# Tuning a nanobody against an anti-sigma F factor antagonist

The target is the anti-sigma F factor antagonist from Anaeromonas, possibly a single domain of it: MKFNNQKNTLFVDLNGELDHHNAQKIREKIDSHINENGYKNISLNLQGLNFMDSSGIGLIMGRYKLVNELGGTVFLTNVNPRVAKILDMSGIHKLVDVYDSEEEVLQHL

The starting binder is a 123-residue nanobody: QVQLVESGGGLAQAGGSLRLSCAASGRTSDVIVVAWFRQPPGKEREFVAAGLTLIDITYYADSVKGRFTISRDNAKNTVYLQMNSLKPEDTAVYYCAARDLWPTTDPDEYDYWGQGTQVTVSS

Predicted complex (target, then binder):
Amino acid sequence: MKFNNQKNTLFVDLNGELDHHNAQKIREKIDSHINENGYKNISLNLQGLNFMDSSGIGLIMGRYKLVNELGGTVFLTNVNPRVAKILDMSGIHKLVDVYDSEEEVLQHL
Amino acid sequence: QVQLVESGGGLAQAGGSLRLSCAASGRTSDVIVVAWFRQPPGKEREFVAAGLTLIDITYYADSVKGRFTISRDNAKNTVYLQMNSLKPEDTAVYYCAARDLWPTTDPDEYDYWGQGTQVTVSS
Repeated sequence: MKFNNQKNTLFVDLNGELDHHNAQKIREKIDSHINENGYKNISLNLQGLNFMDSSGIGLIMGRYKLVNELGGTVFLTNVNPRVAKILDMSGIHKLVDVYDSEEEVLQHL
Repeated sequence: QVQLVESGGGLAQAGGSLRLSCAASGRTSDVIVVAWFRQPPGKEREFVAAGLTLIDITYYADSVKGRFTISRDNAKNTVYLQMNSLKPEDTAVYYCAARDLWPTTDPDEYDYWGQGTQVTVSS
């Protein structure tokens, strides 16, 4: 998992699996970066995920509520068709913004 | 922090109904799940039901399915547990709990807890 920042936004590269076994650890790492630096937005790059279940929806929702309090939002990038189906079924796409790439997120900011 | 306050407990007859409330205050941005747990006399705390605050997804323990319904009023930051067809086995202290991750049946995974409300169901 890799972190970068630009334009008051924390960029997170997620790799491997996002499931019940690791969601809390991933949340703690993300929140630690936010607490140390104070970002308005979070952009999650999903390109490196080979699996995501409903625990990933919970992680995204929690990060959305966190930054939305500060007037920011959550972006998702590089969403593959399998993950897109999970996002659509949950309804979370109504809360977060989906872009093809981090470059598009940066142009939006 | 988050404060959770349960209400609506009391005495009911078997077959009767009660409605519990869980009101959240403070940093409610930390609350994406509200779950109900109960602790029967002499037993460990057990999962009852959970609901998400931003999307309409709910979970129920098998022992309460079809009898209990979780609902919410986001304007009041309040979650409800409607308990119908009550049985003596439902007698317990009922707790609401909250977290900012997906629901789990493990009480140790919840960050915020209410003080509990007693529900007693007589035969």

Residues are numbered sequentially along each chain, without an antibody numbering scheme. All structures and binding outcomes here are computational estimates, and none has been measured.

The site is mostly helical. At its centre is the target's Met61, surrounded by Ile32 from the binder's first recognition loop (CDR1) and Leu52, Leu54 and Ile55 from CDR2. The target's Lys65 hydrogen-bonds to the CDR1 backbone and to binder Thr53. In CDR3, Leu101 and Trp102 cover the neighbouring surface, while Asp100 forms salt bridges with target Arg27 and Arg63. Each trial starts from the best design so far, called the parent sequence.

## Trial 1: R27K, S29K, L54T, I55V

As a result of R27K, S29K, L54T and I55V, much predicted affinity is lost. In the parent sequence, Leu54 and Ile55 press against target Met61, Ser29 hydrogen-bonds to target Glu69, and binder Arg27 has no lasting partner. The variant cannot be placed reliably. Shrinking both CDR2 side chains may uncover Met61, though no single mutation can be blamed.

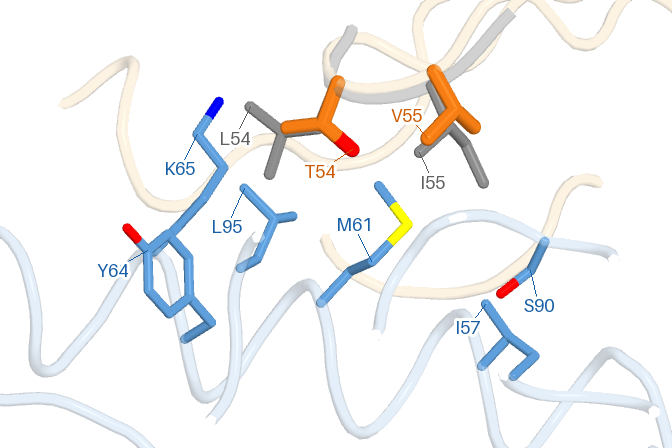
L54T and I55V overlaid on the parent pose near target Met61, Lys65 and Leu95, with old side chains gray, new ones orange and target residues blue. Only one of the repeated predictions is pictured each time, with dashes for its possible hydrogen bonds; a bond that most other predictions lack is treated as absent in the text.

## Trial 2: R27Y, I32T, L52M, W102H

The R27Y, I32T, L52M and W102H changes hurt predicted binding and leave the pose uncertain. Binder Ile32 and Leu52 originally meet target Met61, and Trp102 lies across target Ser54, Ser55, Ile57 and Gly58. Threonine and histidine are smaller and more polar than the residues they replace, so they probably cover this surface less well.

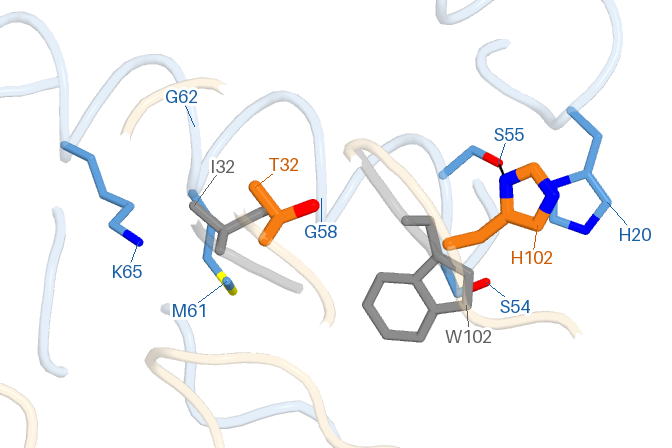
W102H and I32T near target Ser54, Gly58 and Met61.

## Trial 3: V31I, L52W

Introduce V31I and L52W and what you get is an improvement in modelled binding. Where binder Leu52 reaches only target Met61, Trp52 also covers target Ser54, Ile57 and Gly58. Glycine leaves an exposed patch on a helix where a broad ring can settle. Binder Ile31 keeps the backbone hydrogen bond to target Lys65, so the tryptophan is the likelier contributor, although it is not tested alone. Both mutations enter the parent sequence.

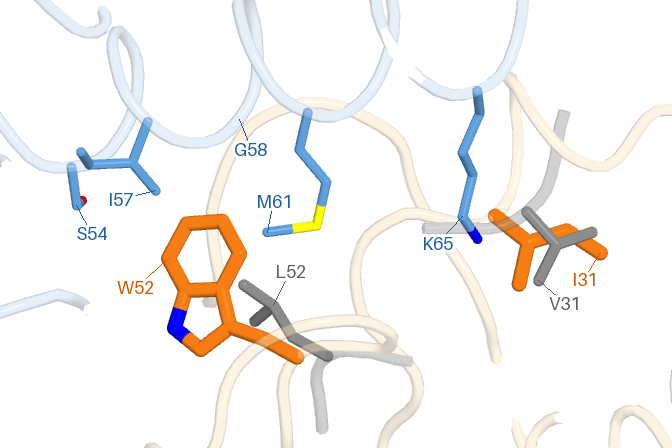
L52W and V31I near target Ser54, Ile57, Gly58, Met61 and Lys65.

## Trial 4: S29A, I31E, I32S, L101V

With S29A, I31E, I32S and L101V, computed affinity worsens sharply, and no dependable pose emerges. In the parent sequence, Ile32 covers target Met61 and Gly62, and Leu101 reaches target Ala23, Gln24 and Leu59. Shorter side chains may fail to span those gaps. Glutamate also puts a charge beside the binder's backbone bond to target Lys65, where shedding water could be costly.

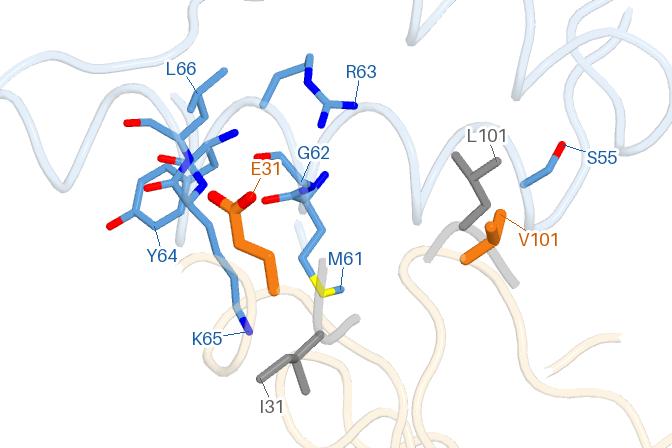
L101V and I31E overlaid on the parent pose near target Ser55, Gly62 and Lys65.

## Trial 5: I32T, T53I, I55W

Predicted affinity after I32T, T53I and I55W is greatly reduced. Binder Ile55 fits among target Met61, Ser90 and Ile92, where tryptophan may be too bulky. T53I removes the hydroxyl that bonds to target Lys65, and I32T adds polarity beside Met61. With the new pose unresolved, these explanations remain inferences.

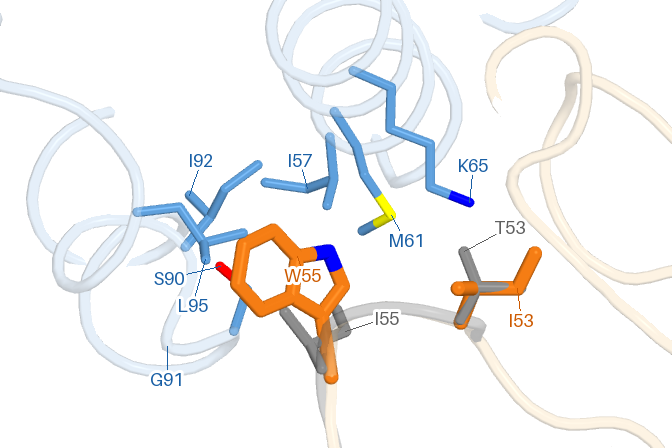
I55W and T53I overlaid on the parent pose near target Met61, Lys65 and Ile92.

## Trial 6: I31V, I32L, W52V, W102Y

What I31V, I32L, W52V and W102Y do to modelled binding is weaken it severely. The variant has no trustworthy placement. Three of the mutations are fairly conservative, so suspicion falls on W52V: valine is unlikely to reproduce the ring's spread from target Ser54 to Met61.

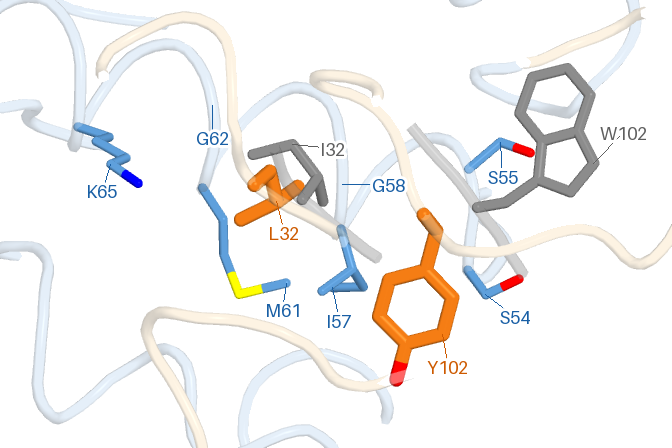
W102Y and I32L near target Ser54, Ser55, Gly58 and Met61.

## Trial 7: I32V, I55L, L101W, W102Y

As a result of I32V, I55L, L101W and W102Y, predicted affinity is gained. Binder Trp101 keeps leucine's contacts with target Ala23 and Gln24, gives up Leu59, and adds Arg27, Ser55 and Gly58. It also hydrogen-bonds to the backbone of target Ser55, which a leucine side chain cannot do.

Binder Tyr102 meets target His20, Ser54 and Ser55, while Val32 and Leu55 stay against target Met61. Trp101 is the most visible change, but the credit belongs to the group, and all four mutations are carried forward.

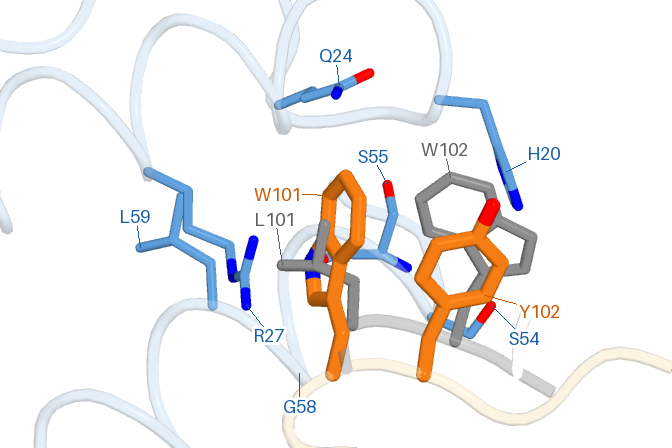
L101W and W102Y near target His20, Gln24, Arg27 and Ser55.

## Trial 8: W52L, L55I, W101D

The W52L, L55I and W101D changes badly hurt computed binding, leaving no clear pose. The first two restore earlier residues, while the third puts a short, charged side chain in place of a broad ring. Aspartate might pair with target Arg27, but that prospect apparently cannot offset removing both tryptophans from around target Gly58.

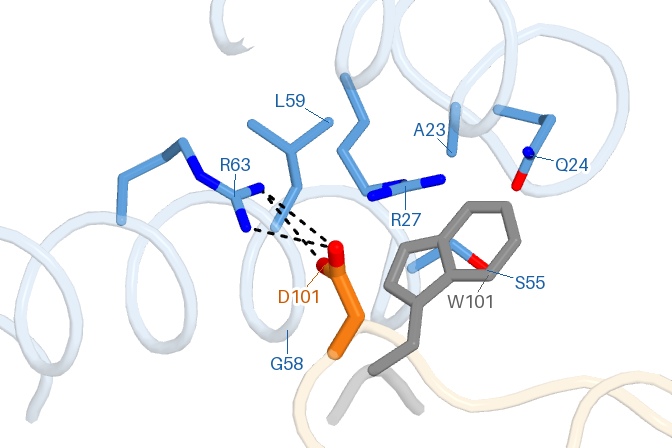
W101D near target Ala23, Gln24, Arg27 and Ser55.

## Trial 9: D30S, T53V, I57N

Introduce D30S, T53V and I57N and you get essentially no shift in predicted binding. Binder position 30 has no persistent contact either way. Val53 loses the hydrogen bond to target Lys65, and Asn57 only grazes target Met89 and Ser90, where isoleucine rests on Ser90. These contacts seem dispensable. The parent sequence is retained.

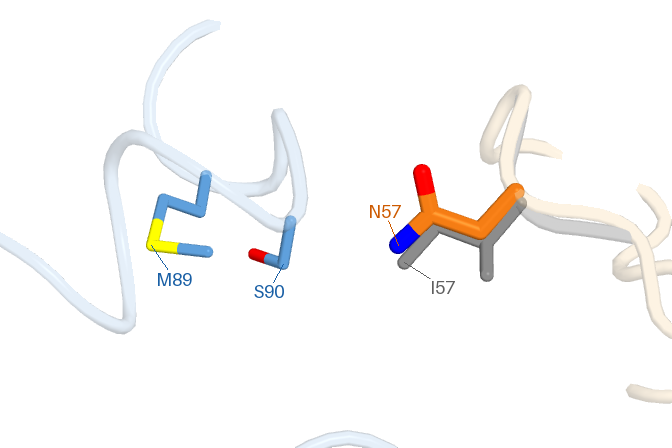
I57N near target Met89 and Ser90.

## Trial 10: D30S, T53V

With just D30S and T53V, computed affinity is roughly maintained, and neither is adopted. Comparison with the previous trial suggests that I57N makes little difference. Valine has threonine's shape without its hydroxyl and still brushes target Lys65. The missing hydrogen bond may be worth little because water can satisfy the lysine instead.

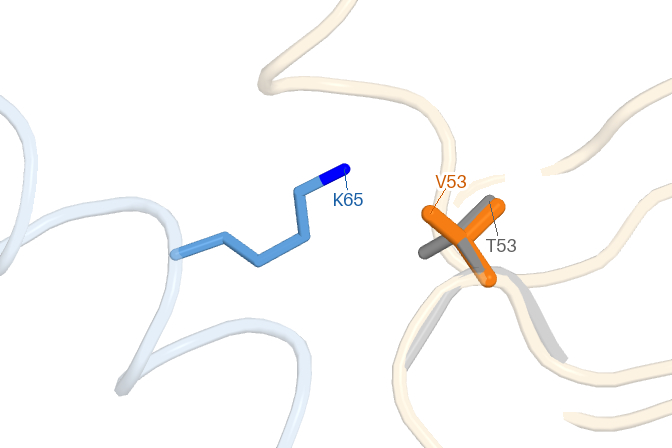
T53V beside target Lys65.

## Trial 11: I57L, R99W, E109Y

Predicted affinity after I57L, R99W and E109Y is improved. Binder Leu57 rests on target Ser90 just as isoleucine does, and CDR3 positions 99 and 109 have no consistent target contact before or after. The contacts do not explain this gain. All three mutations join the parent sequence.

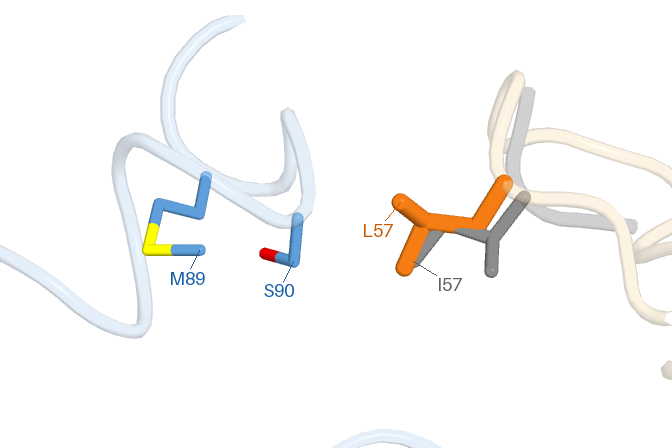
I57L near target Met89 and Ser90.

## Trial 12: S29Y, L55F, D100G, P103K

What S29Y, L55F, D100G and P103K do to predicted binding is weaken it greatly, and the pose becomes uncertain. D100G removes the charge that pairs with target Arg27, and S29Y replaces a hydrogen-bond partner of target Glu69. Phenylalanine may crowd the space between target Met61, Gly91 and Ile92. Gaining a glycine while losing a proline could also loosen CDR3.

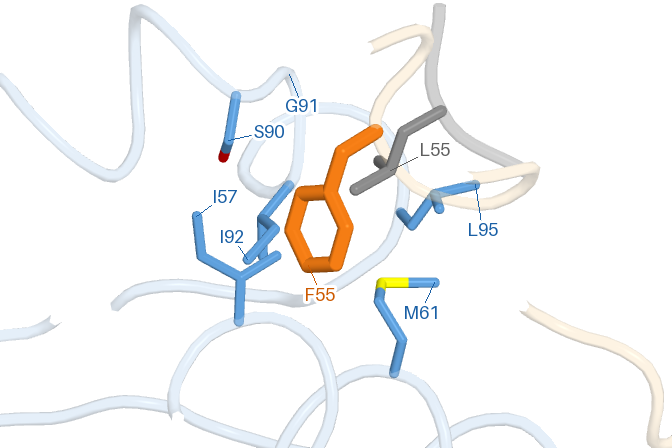
L55F overlaid on the parent pose near target Met61, Gly91 and Ile92.

## Trial 13: I31P, L54V, L55Y, D100E

As a result of I31P, L54V, L55Y and D100E, much of the modelled affinity is lost. Only the old contacts can guide us, since the variant is not placed convincingly. Binder Leu54 reaches target Met61, Tyr64, Lys65 and Leu95, a span that valine may miss. Binder position 55 again receives a bulky ring, proline may distort CDR1 near target Lys65, and the longer glutamate may misalign the salt bridge to target Arg27.

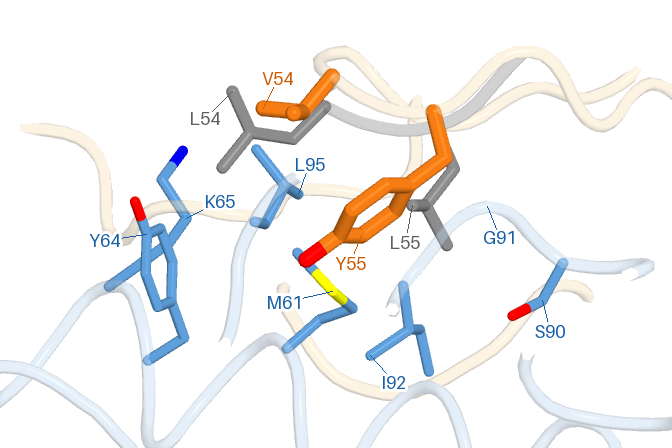
L55Y and L54V overlaid on the parent pose near target Met61, Tyr64, Ile92 and Leu95.

## Trial 14: D100Q, Y102G, P103S

The D100Q, Y102G and P103S changes severely hurt predicted binding and yield no reliable pose. Neutral glutamine cannot form the salt bridge to target Arg27, and glycine offers nothing in place of the ring on target His20, Ser54 and Ser55. A more flexible CDR3 may add to the cost.

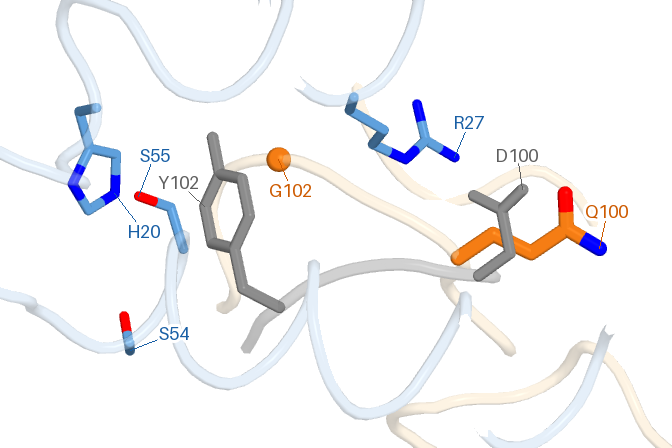
Y102G and D100Q overlaid on the parent pose near target His20, Arg27, Ser54 and Ser55.

## Trial 15: S29T, T53P, L57R

Introduce S29T, T53P and L57R and you get a steep decline in computed binding. Binder Thr29 still touches target Glu69 but loses the hydrogen bond, Pro53 disengages from target Lys65, and Arg57 remains on target Ser90. Since valine is tolerated at binder position 53, losing that hydroxyl is an unlikely explanation. Proline may instead distort CDR2, though the other mutations could contribute.

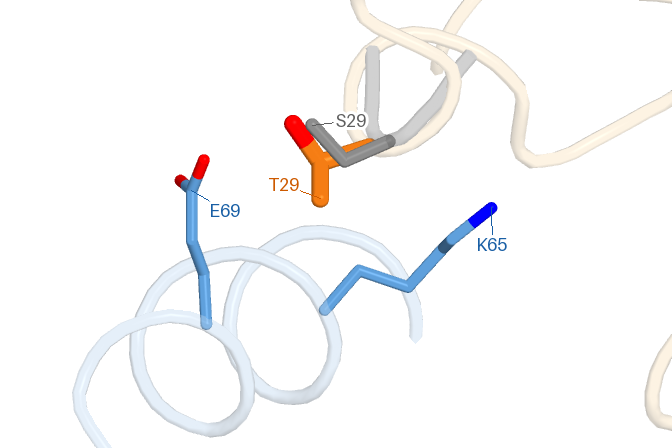
S29T near target Lys65 and Glu69.

## Trial 16: T53V, L57N

With T53V and L57N, predicted affinity stays about the same, and the parent sequence stands. Binder Val53 again gives up the bond to target Lys65, while Asn57 trades packing against target Ser90 for a hydrogen bond to the Met89 backbone. This part of the site appears to accept either kind of contact.

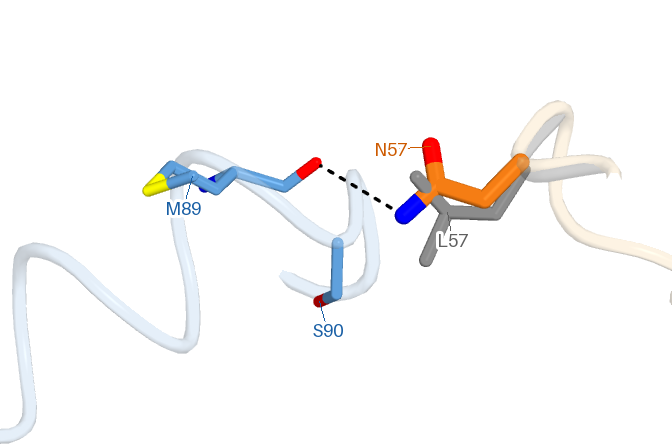
L57N near target Met89 and Ser90.

## Trial 17: V32G, Y102F

Modelled affinity after V32G and Y102F is reduced. Binder Gly32 loses target Met61 and only skims Lys65, while Phe102 keeps target His20 and Ser55 but loses Ser54. The effects spread: binder Trp52 leaves Met61, and binder Arg27 and Ser29 lose their polar links to target Glu69. Val32 may help support its neighbours, but its role cannot be separated from that of the tyrosine hydroxyl.

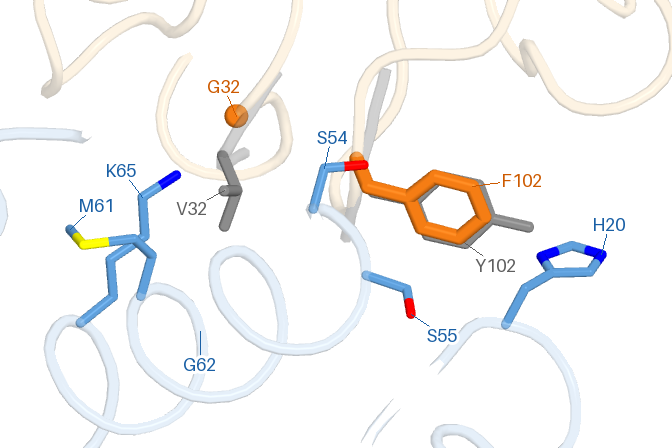
Y102F and V32G near target His20, Ser54, Met61 and Lys65.

## The resulting design

The best design comes from trial 11 and is predicted to bind far better than the start, with a confidently modelled interface. It carries V31I, I32V, L52W, I55L, I57L, R99W, L101W, W102Y and E109Y.

Its sequence is: QVQLVESGGGLAQAGGSLRLSCAASGRTSDIVVVAWFRQPPGKEREFVAAGWTLLDLTYYADSVKGRFTISRDNAKNTVYLQMNSLKPEDTAVYYCAAWDWYPTTDPDYYDYWGQGTQVTVSS

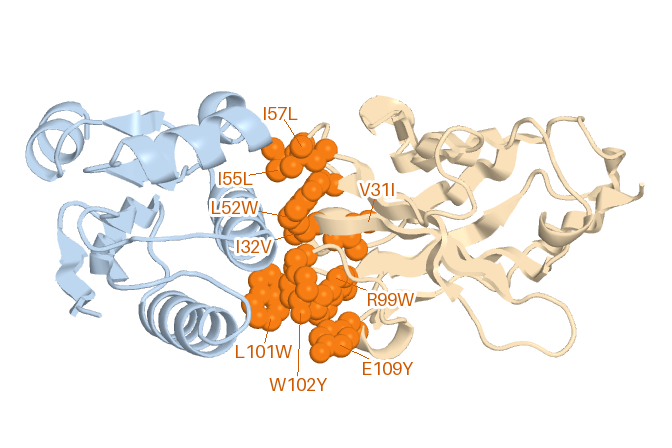
The final complex, with the target pale blue, the binder pale orange and side chains that differ from the start as orange spheres.

## What this target wants from a binder

The predictions favor broad aromatic side chains over the target's small Ser54, Ser55 and Gly58, supplied here by binder Trp52, Trp101 and Tyr102. Around target Met61, they favor aliphatic residues such as binder Val32, Leu54 and Leu55. Polar contacts frame this core: binder Asp100 pairs with target Arg27, the CDR1 backbone holds target Lys65, and binder Arg27 and Ser29 engage target Glu69.

The binder tolerates serine at 30, valine at 53 and asparagine at 57. The predictions disfavor variants with rings at 55, small or polar residues at 32, shortened side chains at 52, 54, 101 or 102, proline at 31 or 53, or a replacement for Asp100. Because these mutations come in groups, each warning is an inference that a single mutation would test more directly.